# Minibinder mutants against a PIN domain-containing protein from Candidatus Curtissbacteria

Target sequence: MLAFIDASVILAALGSKSGGSSQVLKLIKKRKFDGVTSQAVIEEVSRNAHKIKIAESEVSRLISISSLKVISAPASEEVEEYLDITAAKDAHVVASAIQSKAKVVITLDKKHLLSGKIKGLGILTPGEFLKNL

Starting binder sequence: GLEDINEFAREVYDEIRDILESGDYDADTRDEVLDAIDLEILYFQIIINRIGDGEIEATGLTVDEARENLPVFRRHLQYLQRLRRRLQQ

This is the structural model for those sequences.
């Protein structure tokens, strides 16, 4: 199974070693399932981490040890396909998840992604995902 | 340091207070406030966890400052979590 990891999950894992987001990343490291994210997500994580004085090296270290696959940011044409069904700021997540053929997006912020329910793509919190694993 | 932590919290609280007291905000503004609250929650989670893990140098606080202010940081976190729940209704 392939899961796409949203920025909120990576950010939460920086904040708590024992939470569901950290557990998701640990299971990816243990190869219990495959995780993917995009360079656009990593840039979003870095911008937010900077605002709260987290060194970019801490972000890089977390990504490196998680064994997440990192794909290129989606092209604007691919993002545009989803602007009608997701919030504009979240369309890149949906585009990348579909491009990578992920079965699920794991996120703590479902409300923007839920406004555009997408057939064949699950949207779960870390807690919901871990329950079904 | 401690002054930077207090300033960061004050800026977020002032913005939230001004919006909520106006009573006149749309869904986009509410989402911006929720995003700011979530980042502030993360900020305090990281500080609290680093103090608990003995990584106080990474917070920019002295040991005494961390000890004295840990209960304050926990109260900020609890308040922000309650505010988040109220705004998500």

All structures and outcomes here are computed predictions, and none has been tested experimentally.

## Y43→L + L61→Y

Y43→L + L61→Y makes predicted binding stronger than in the starting design. On binder helix 2, Y43 meets only target I52, whereas leucine also reaches N48 and K51. In the binder's loop, Y61 lies against target K53, where L61 had no lasting contact. The pose shifts too, bringing binder D35 to target K111 and H112, so neither mutation can take sole credit. This mutant becomes the parent sequence, the best design so far and the basis for further mutations.

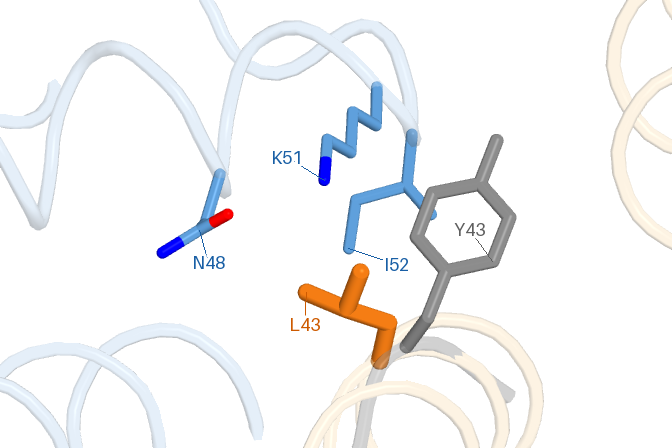
Y43→L near target N48, K51 and I52, with the old binder laid onto the new pose (old side chain gray, new one orange, target residues blue). Only one of the repeated predictions is pictured each time, with dashes for its possible hydrogen bonds; the discussion ignores those that don't recur across predictions.

## L39→G + N49→F + A58→M

After L39→G + N49→F + A58→M, the binder is predicted to hold the target more loosely than the parent sequence does. F49 covers target G15 and S16 better than asparagine did, but G39 gives up the contact with target N48, and loop residue M58 only grazes K53, which alanine sat against. Glycine may also destabilize helix 2. The mutations are dropped.

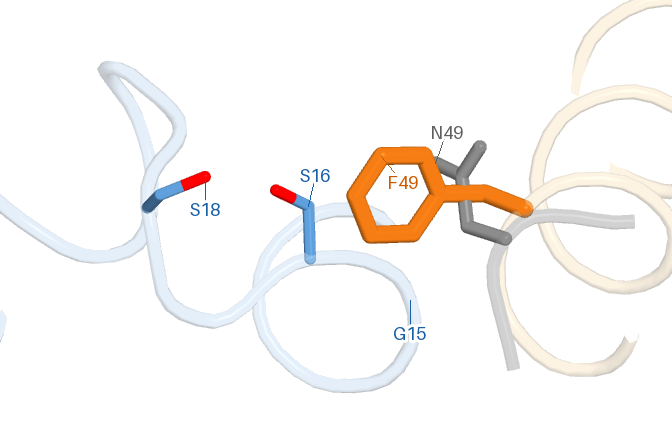
N49→F beside target G15, S16 and S18.

## D4→S

Relative to the parent sequence, D4→S weakens the modelled interaction. D4, on binder helix 1, forms a salt bridge with target K53, while the short, neutral serine makes no stable contact. Losing that charge pair is the likely cause, and D4 stays.

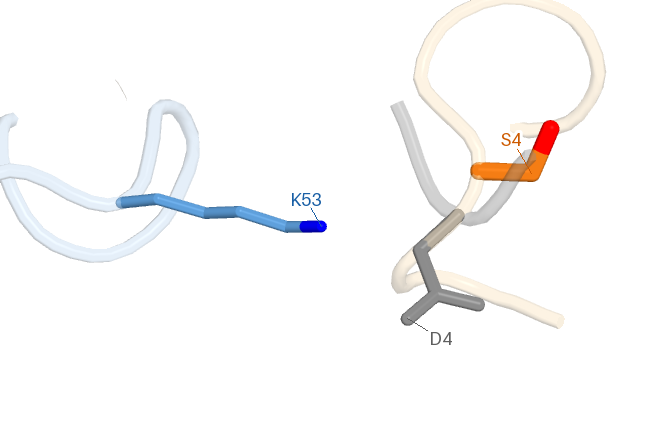
D4→S beside target K53.

## I46→E + R50→N + H76→A

Here's the takeaway for I46→E + R50→N + H76→A: predicted binding deteriorates sharply. The mutant cannot be placed reliably on the target. In the parent sequence, I46 sits among target L11, G15 and I52, a nonpolar patch that probably suits a carboxylate poorly. Its helix 2 neighbor R50 hydrogen-bonds to the target's L14 backbone, rests on I54 and pairs with E58, a span asparagine is unlikely to match. H76, on helix 3, has no regular target contact. None of the mutations is kept.

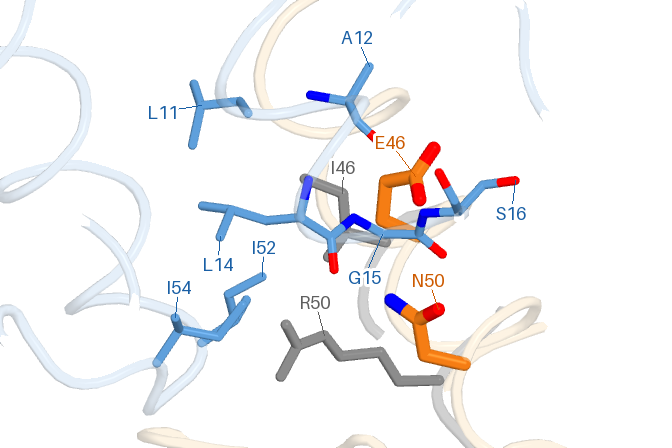
I46→E + R50→N laid onto the earlier pose, with target L11, A12, L14, G15, S16, I52 and I54.

## L39→R

L39→R makes essentially no difference to predicted binding. Arginine keeps leucine's contact with target N48, reaches L11 and adds a salt bridge to E44, while binder L42 loses target L108. The gains and the loss may cancel. The parent sequence keeps L39.

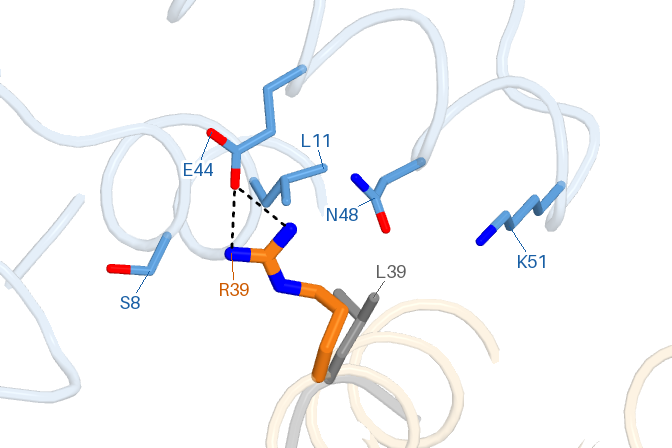
L39→R among target S8, L11, E44, N48 and K51.

## N49→T + R50→N + E55→D

After N49→T + R50→N + E55→D, the binder is expected to hold on far more loosely than the parent sequence, and no dependable pose emerges. N49 only brushes target G15 and S16, so it has little to lose. R50→N again removes the arginine linking target L14, I54 and E58, and E55→D shortens the loop side chain that pairs with target K17. The recurrence of R50→N makes it a suspect, though it is not isolated. The mutant is discarded.

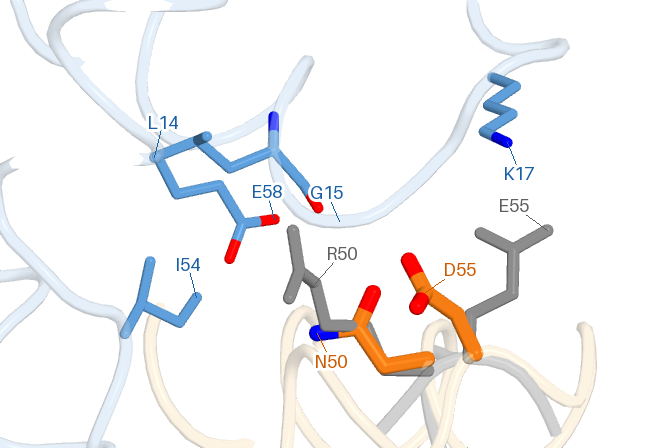
R50→N + E55→D laid onto the earlier pose, with target L14, G15, K17, I54 and E58.

## F8→K + L39→V + E57→K

Relative to the parent sequence, F8→K + L39→V + E57→K gives a weaker computed interaction. On helix 1, F8 lies against target K51, a contact lysine does not keep. The shorter V39 hardly reaches target N48, and binder D35 loses its salt bridge to target K111. K57 removes a loop charge that sat unfavorably near target E58, but finds no partner. The lost contacts seem to outweigh that relief, and the parent sequence stands.

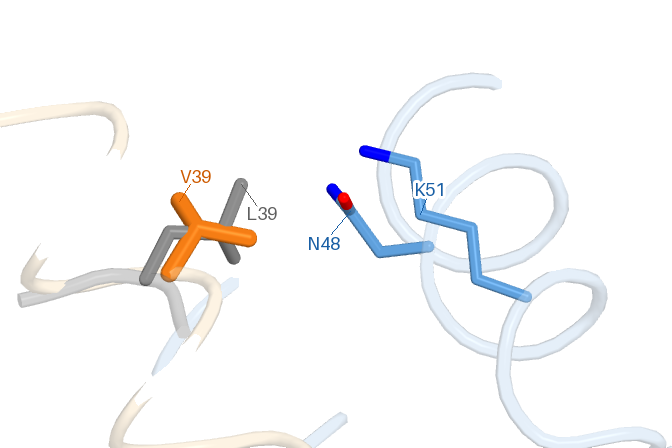
L39→V beside target N48 and K51.

## D35→R

Here's the takeaway for D35→R: modelled binding deteriorates. D35, on helix 2, forms salt bridges with target K89 and K111 and hydrogen-bonds to H112. Arginine trades these for a salt bridge to target D90 and puts a positive charge beside K89. Binder D38 also loses its pairing with K111. The lysines around this site probably disfavor a cation, so D35 is retained.

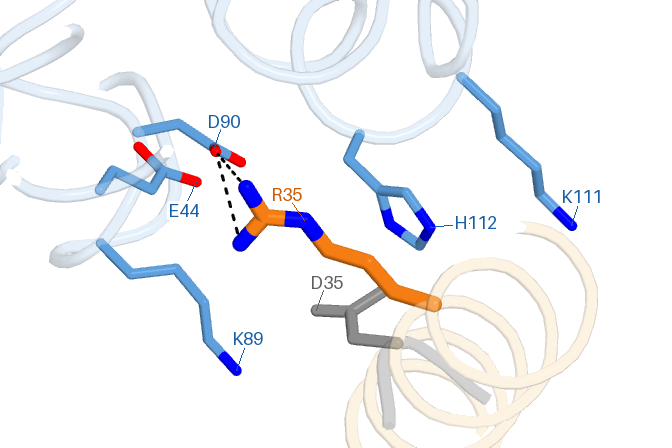
D35→R among target E44, K89, D90, K111 and H112.

## D38→M + N49→L + G60→Y

D38→M + N49→L + G60→Y makes predicted binding stronger. M38 has no persistent target contact, shedding both aspartate's salt bridge to K111 and its repulsion from D109. L49 settles against target G15, which asparagine only skimmed. Y60 puts a ring against target K53 where glycine offered nothing, and aromatic rings pair well with lysine's long side chain. The contributions cannot be separated, and all three enter the parent sequence.

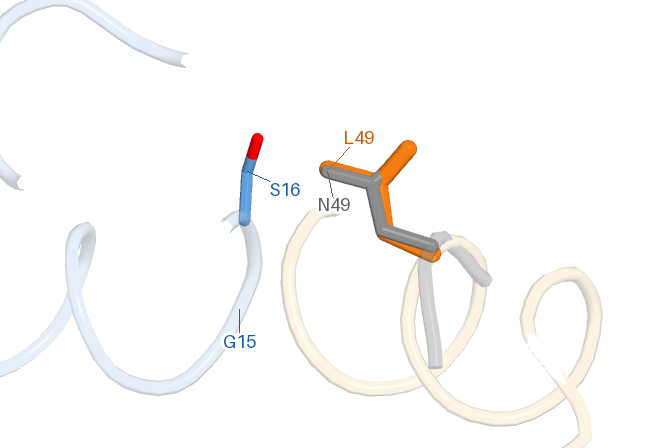
N49→L beside target G15 and S16.

## L43→W + I47→L + R50→L

After L43→W + I47→L + R50→L, the predicted hold on the target is much looser than the parent sequence's, with no trustworthy pose. L43 and I47, both on helix 2, meet target I52, and bulky tryptophan may not fit where L43 also touches N48 and K51. Leucine at 50 cannot supply arginine's hydrogen bond to target L14 or its salt bridge to E58. The mutations are set aside.

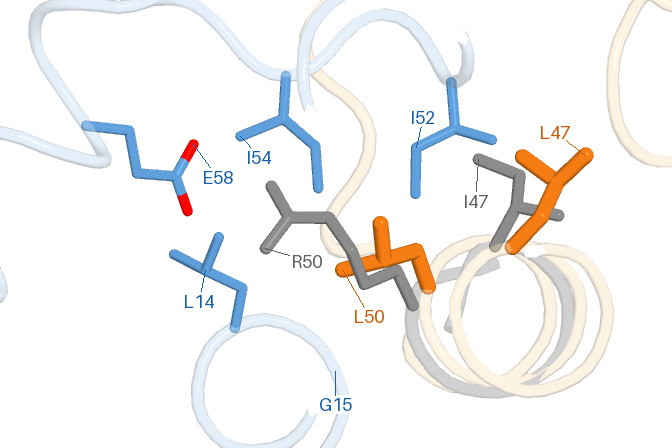
R50→L + I47→L laid onto the earlier pose, with target L14, G15, I52, I54 and E58.

## L49→Q

Relative to the parent sequence, L49→Q strengthens the predicted interaction. Leucine touches only target G15, while glutamine extends over S16 as well, and binder I5 gains contact with target K53. A long side chain with a polar tip plausibly suits this edge, where a target helix gives way to a loop. Q49 joins the parent sequence.

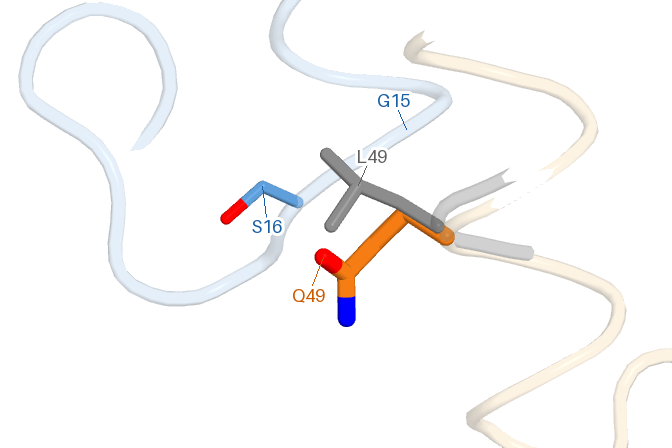
L49→Q beside target G15 and S16.

## D35→E + L39→N + Q49→S

Here's the takeaway for D35→E + L39→N + Q49→S: computed binding deteriorates greatly. E35 keeps the salt bridge to target K89 and reaches H112, but now sits near D90 as well as D109. N39 and S49 swap packing for hydrogen bonds, to target N48 and the G15 backbone respectively, and binder Y60 loses target A55. Added repulsion and reduced packing could both contribute. The parent sequence is unchanged.

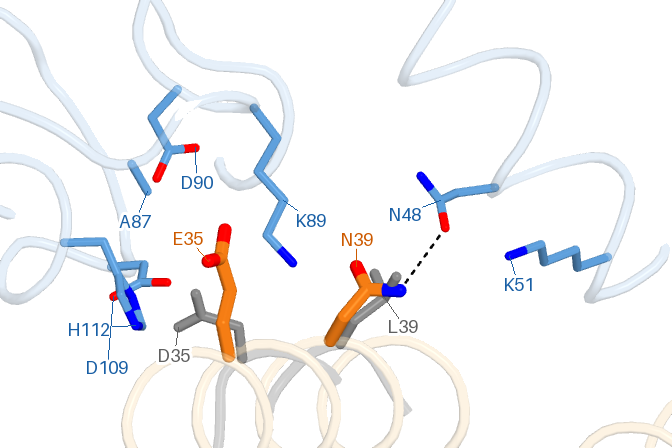
D35→E + L39→N among target N48, K51, A87, K89, D90, D109 and H112.

## D35→Y + M38→D + L39→R

D35→Y + M38→D + L39→R makes modelled binding stronger. Y35 gives up the salt bridge to target K89, but rests against K89 and H112 with no charge to repel D109. The restored D38 hydrogen-bonds to target H112, where methionine made no contact. R39 keeps the N48 contact, adds a hydrogen bond to it, and forms salt bridges with target E44 and D109. Since L39→R alone changed little earlier, any benefit from it may depend on its neighbors. This mutant becomes the parent sequence.

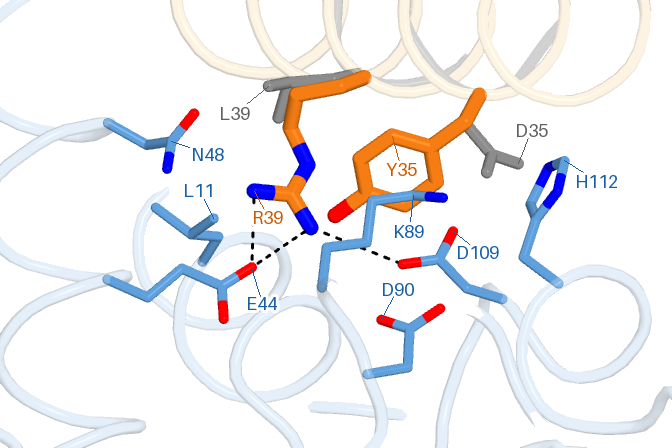
D35→Y + L39→R among target L11, E44, N48, K89, D90, D109 and H112.

## Y35→E + Q49→L + Y60→L

After Y35→E + Q49→L + Y60→L, the binder is predicted to grip much more loosely than the parent sequence. E35 still touches target K89 and H112 but brings a negative charge near D90, and binder D38 loses its hydrogen bond to H112. L49 only grazes target G15 and S16, consistent with the earlier advantage of glutamine. L60 keeps target K53 and adds a backbone hydrogen bond to it, but loses A55. None is carried forward.

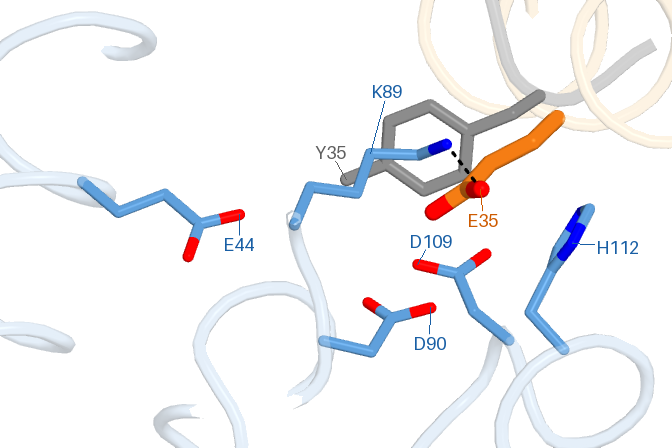
Y35→E among target E44, K89, D90, D109 and H112.

## F8→S + R50→I + E57→I

Relative to the parent sequence, F8→S + R50→I + E57→I makes the expected interaction far weaker. Serine at binder position 8 loses target K51. I50 touches target A12 and G15 but abandons L14, I54 and E58. The pose shifts, and I57, free of glutamate's repulsion from target E58, lies along G15, S16 and K17. These new contacts apparently cannot replace the old ones, and the mutant is dropped.

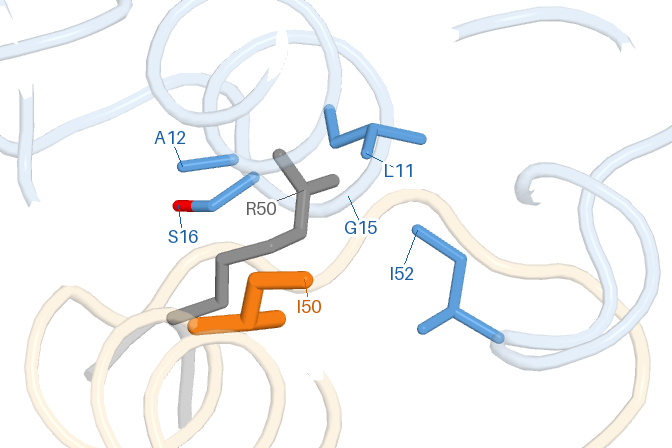
R50→I near target L11, A12, G15, S16 and I52, with the old binder laid onto the new pose.

## Y35→H + R39→A + E55→K

Here's the takeaway for Y35→H + R39→A + E55→K: predicted binding deteriorates steeply. H35 preserves the contacts with target K89 and H112 and hydrogen-bonds to D109. A39, however, loses target E44, N48 and D109, and binder D38 now sits unfavorably near D109. K55 escapes the like charge of target E58 but turns the salt bridge with K17 into repulsion. The lost charge pairs are the likeliest explanation, and the parent sequence stays.

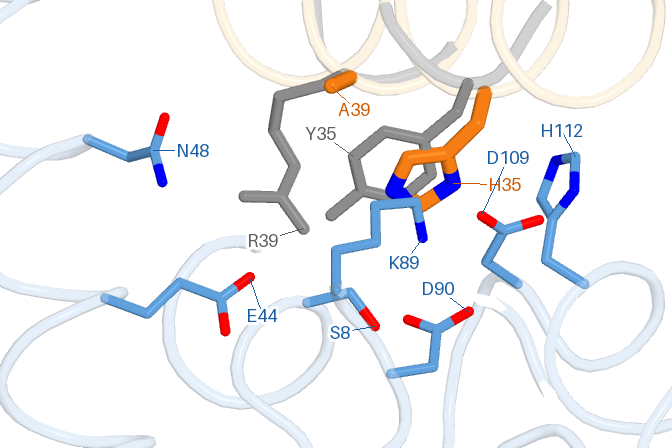
Y35→H + R39→A among target S8, E44, N48, K89, D90, D109 and H112.

## Final design

The best design overall is predicted to bind far better than the start, with a confidently modelled interface. It carries D35→Y + L39→R + Y43→L + N49→Q + G60→Y + L61→Y.

Final binder sequence: GLEDINEFAREVYDEIRDILESGDYDADTRDEVLYAIDREILLFQIIIQRIGDGEIEATYYTVDEARENLPVFRRHLQYLQRLRRRLQQ

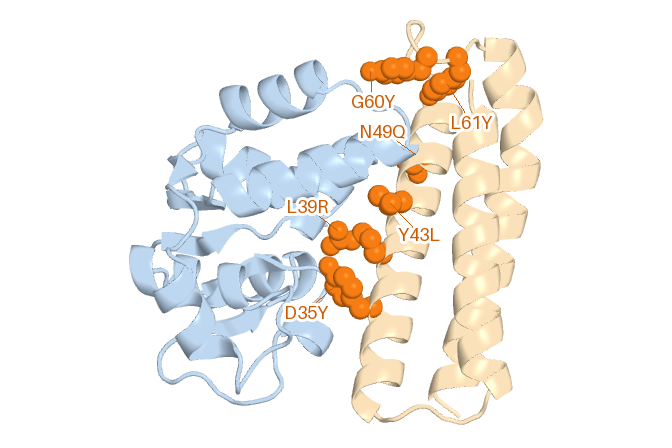
The final complex, with the target pale blue, the binder pale orange and side chains that differ from the start as orange spheres.

## What this target wants from a binder

The predictions favor a helix with an aliphatic center: binder L42, L43, I46 and I47 cover the patch around target L11, A12, G15 and I52. Beside it, R50 links the target's L14 backbone to E58, and Q49 covers G15 and S16. Every mutant lacking R50 fares far worse, although each carries other mutations too.

Toward the helix's other end, the favored combination is a neutral aromatic at 35 against target K89 and H112, aspartate at 38 for H112, and arginine at 39 for E44, N48 and D109. Around the edge, target K53 is met by binder D4, I5, Y60 and Y61, target K51 by F8, and target K17 by E55.

Single mutations argue against D4→S, against arginine at 35, and for glutamine over leucine at 49. Combined mutations suggest, less firmly, avoiding glutamate at 35 or 46, short side chains at 39, tryptophan at 43, lysine at 55, and the loss of F8 or R50.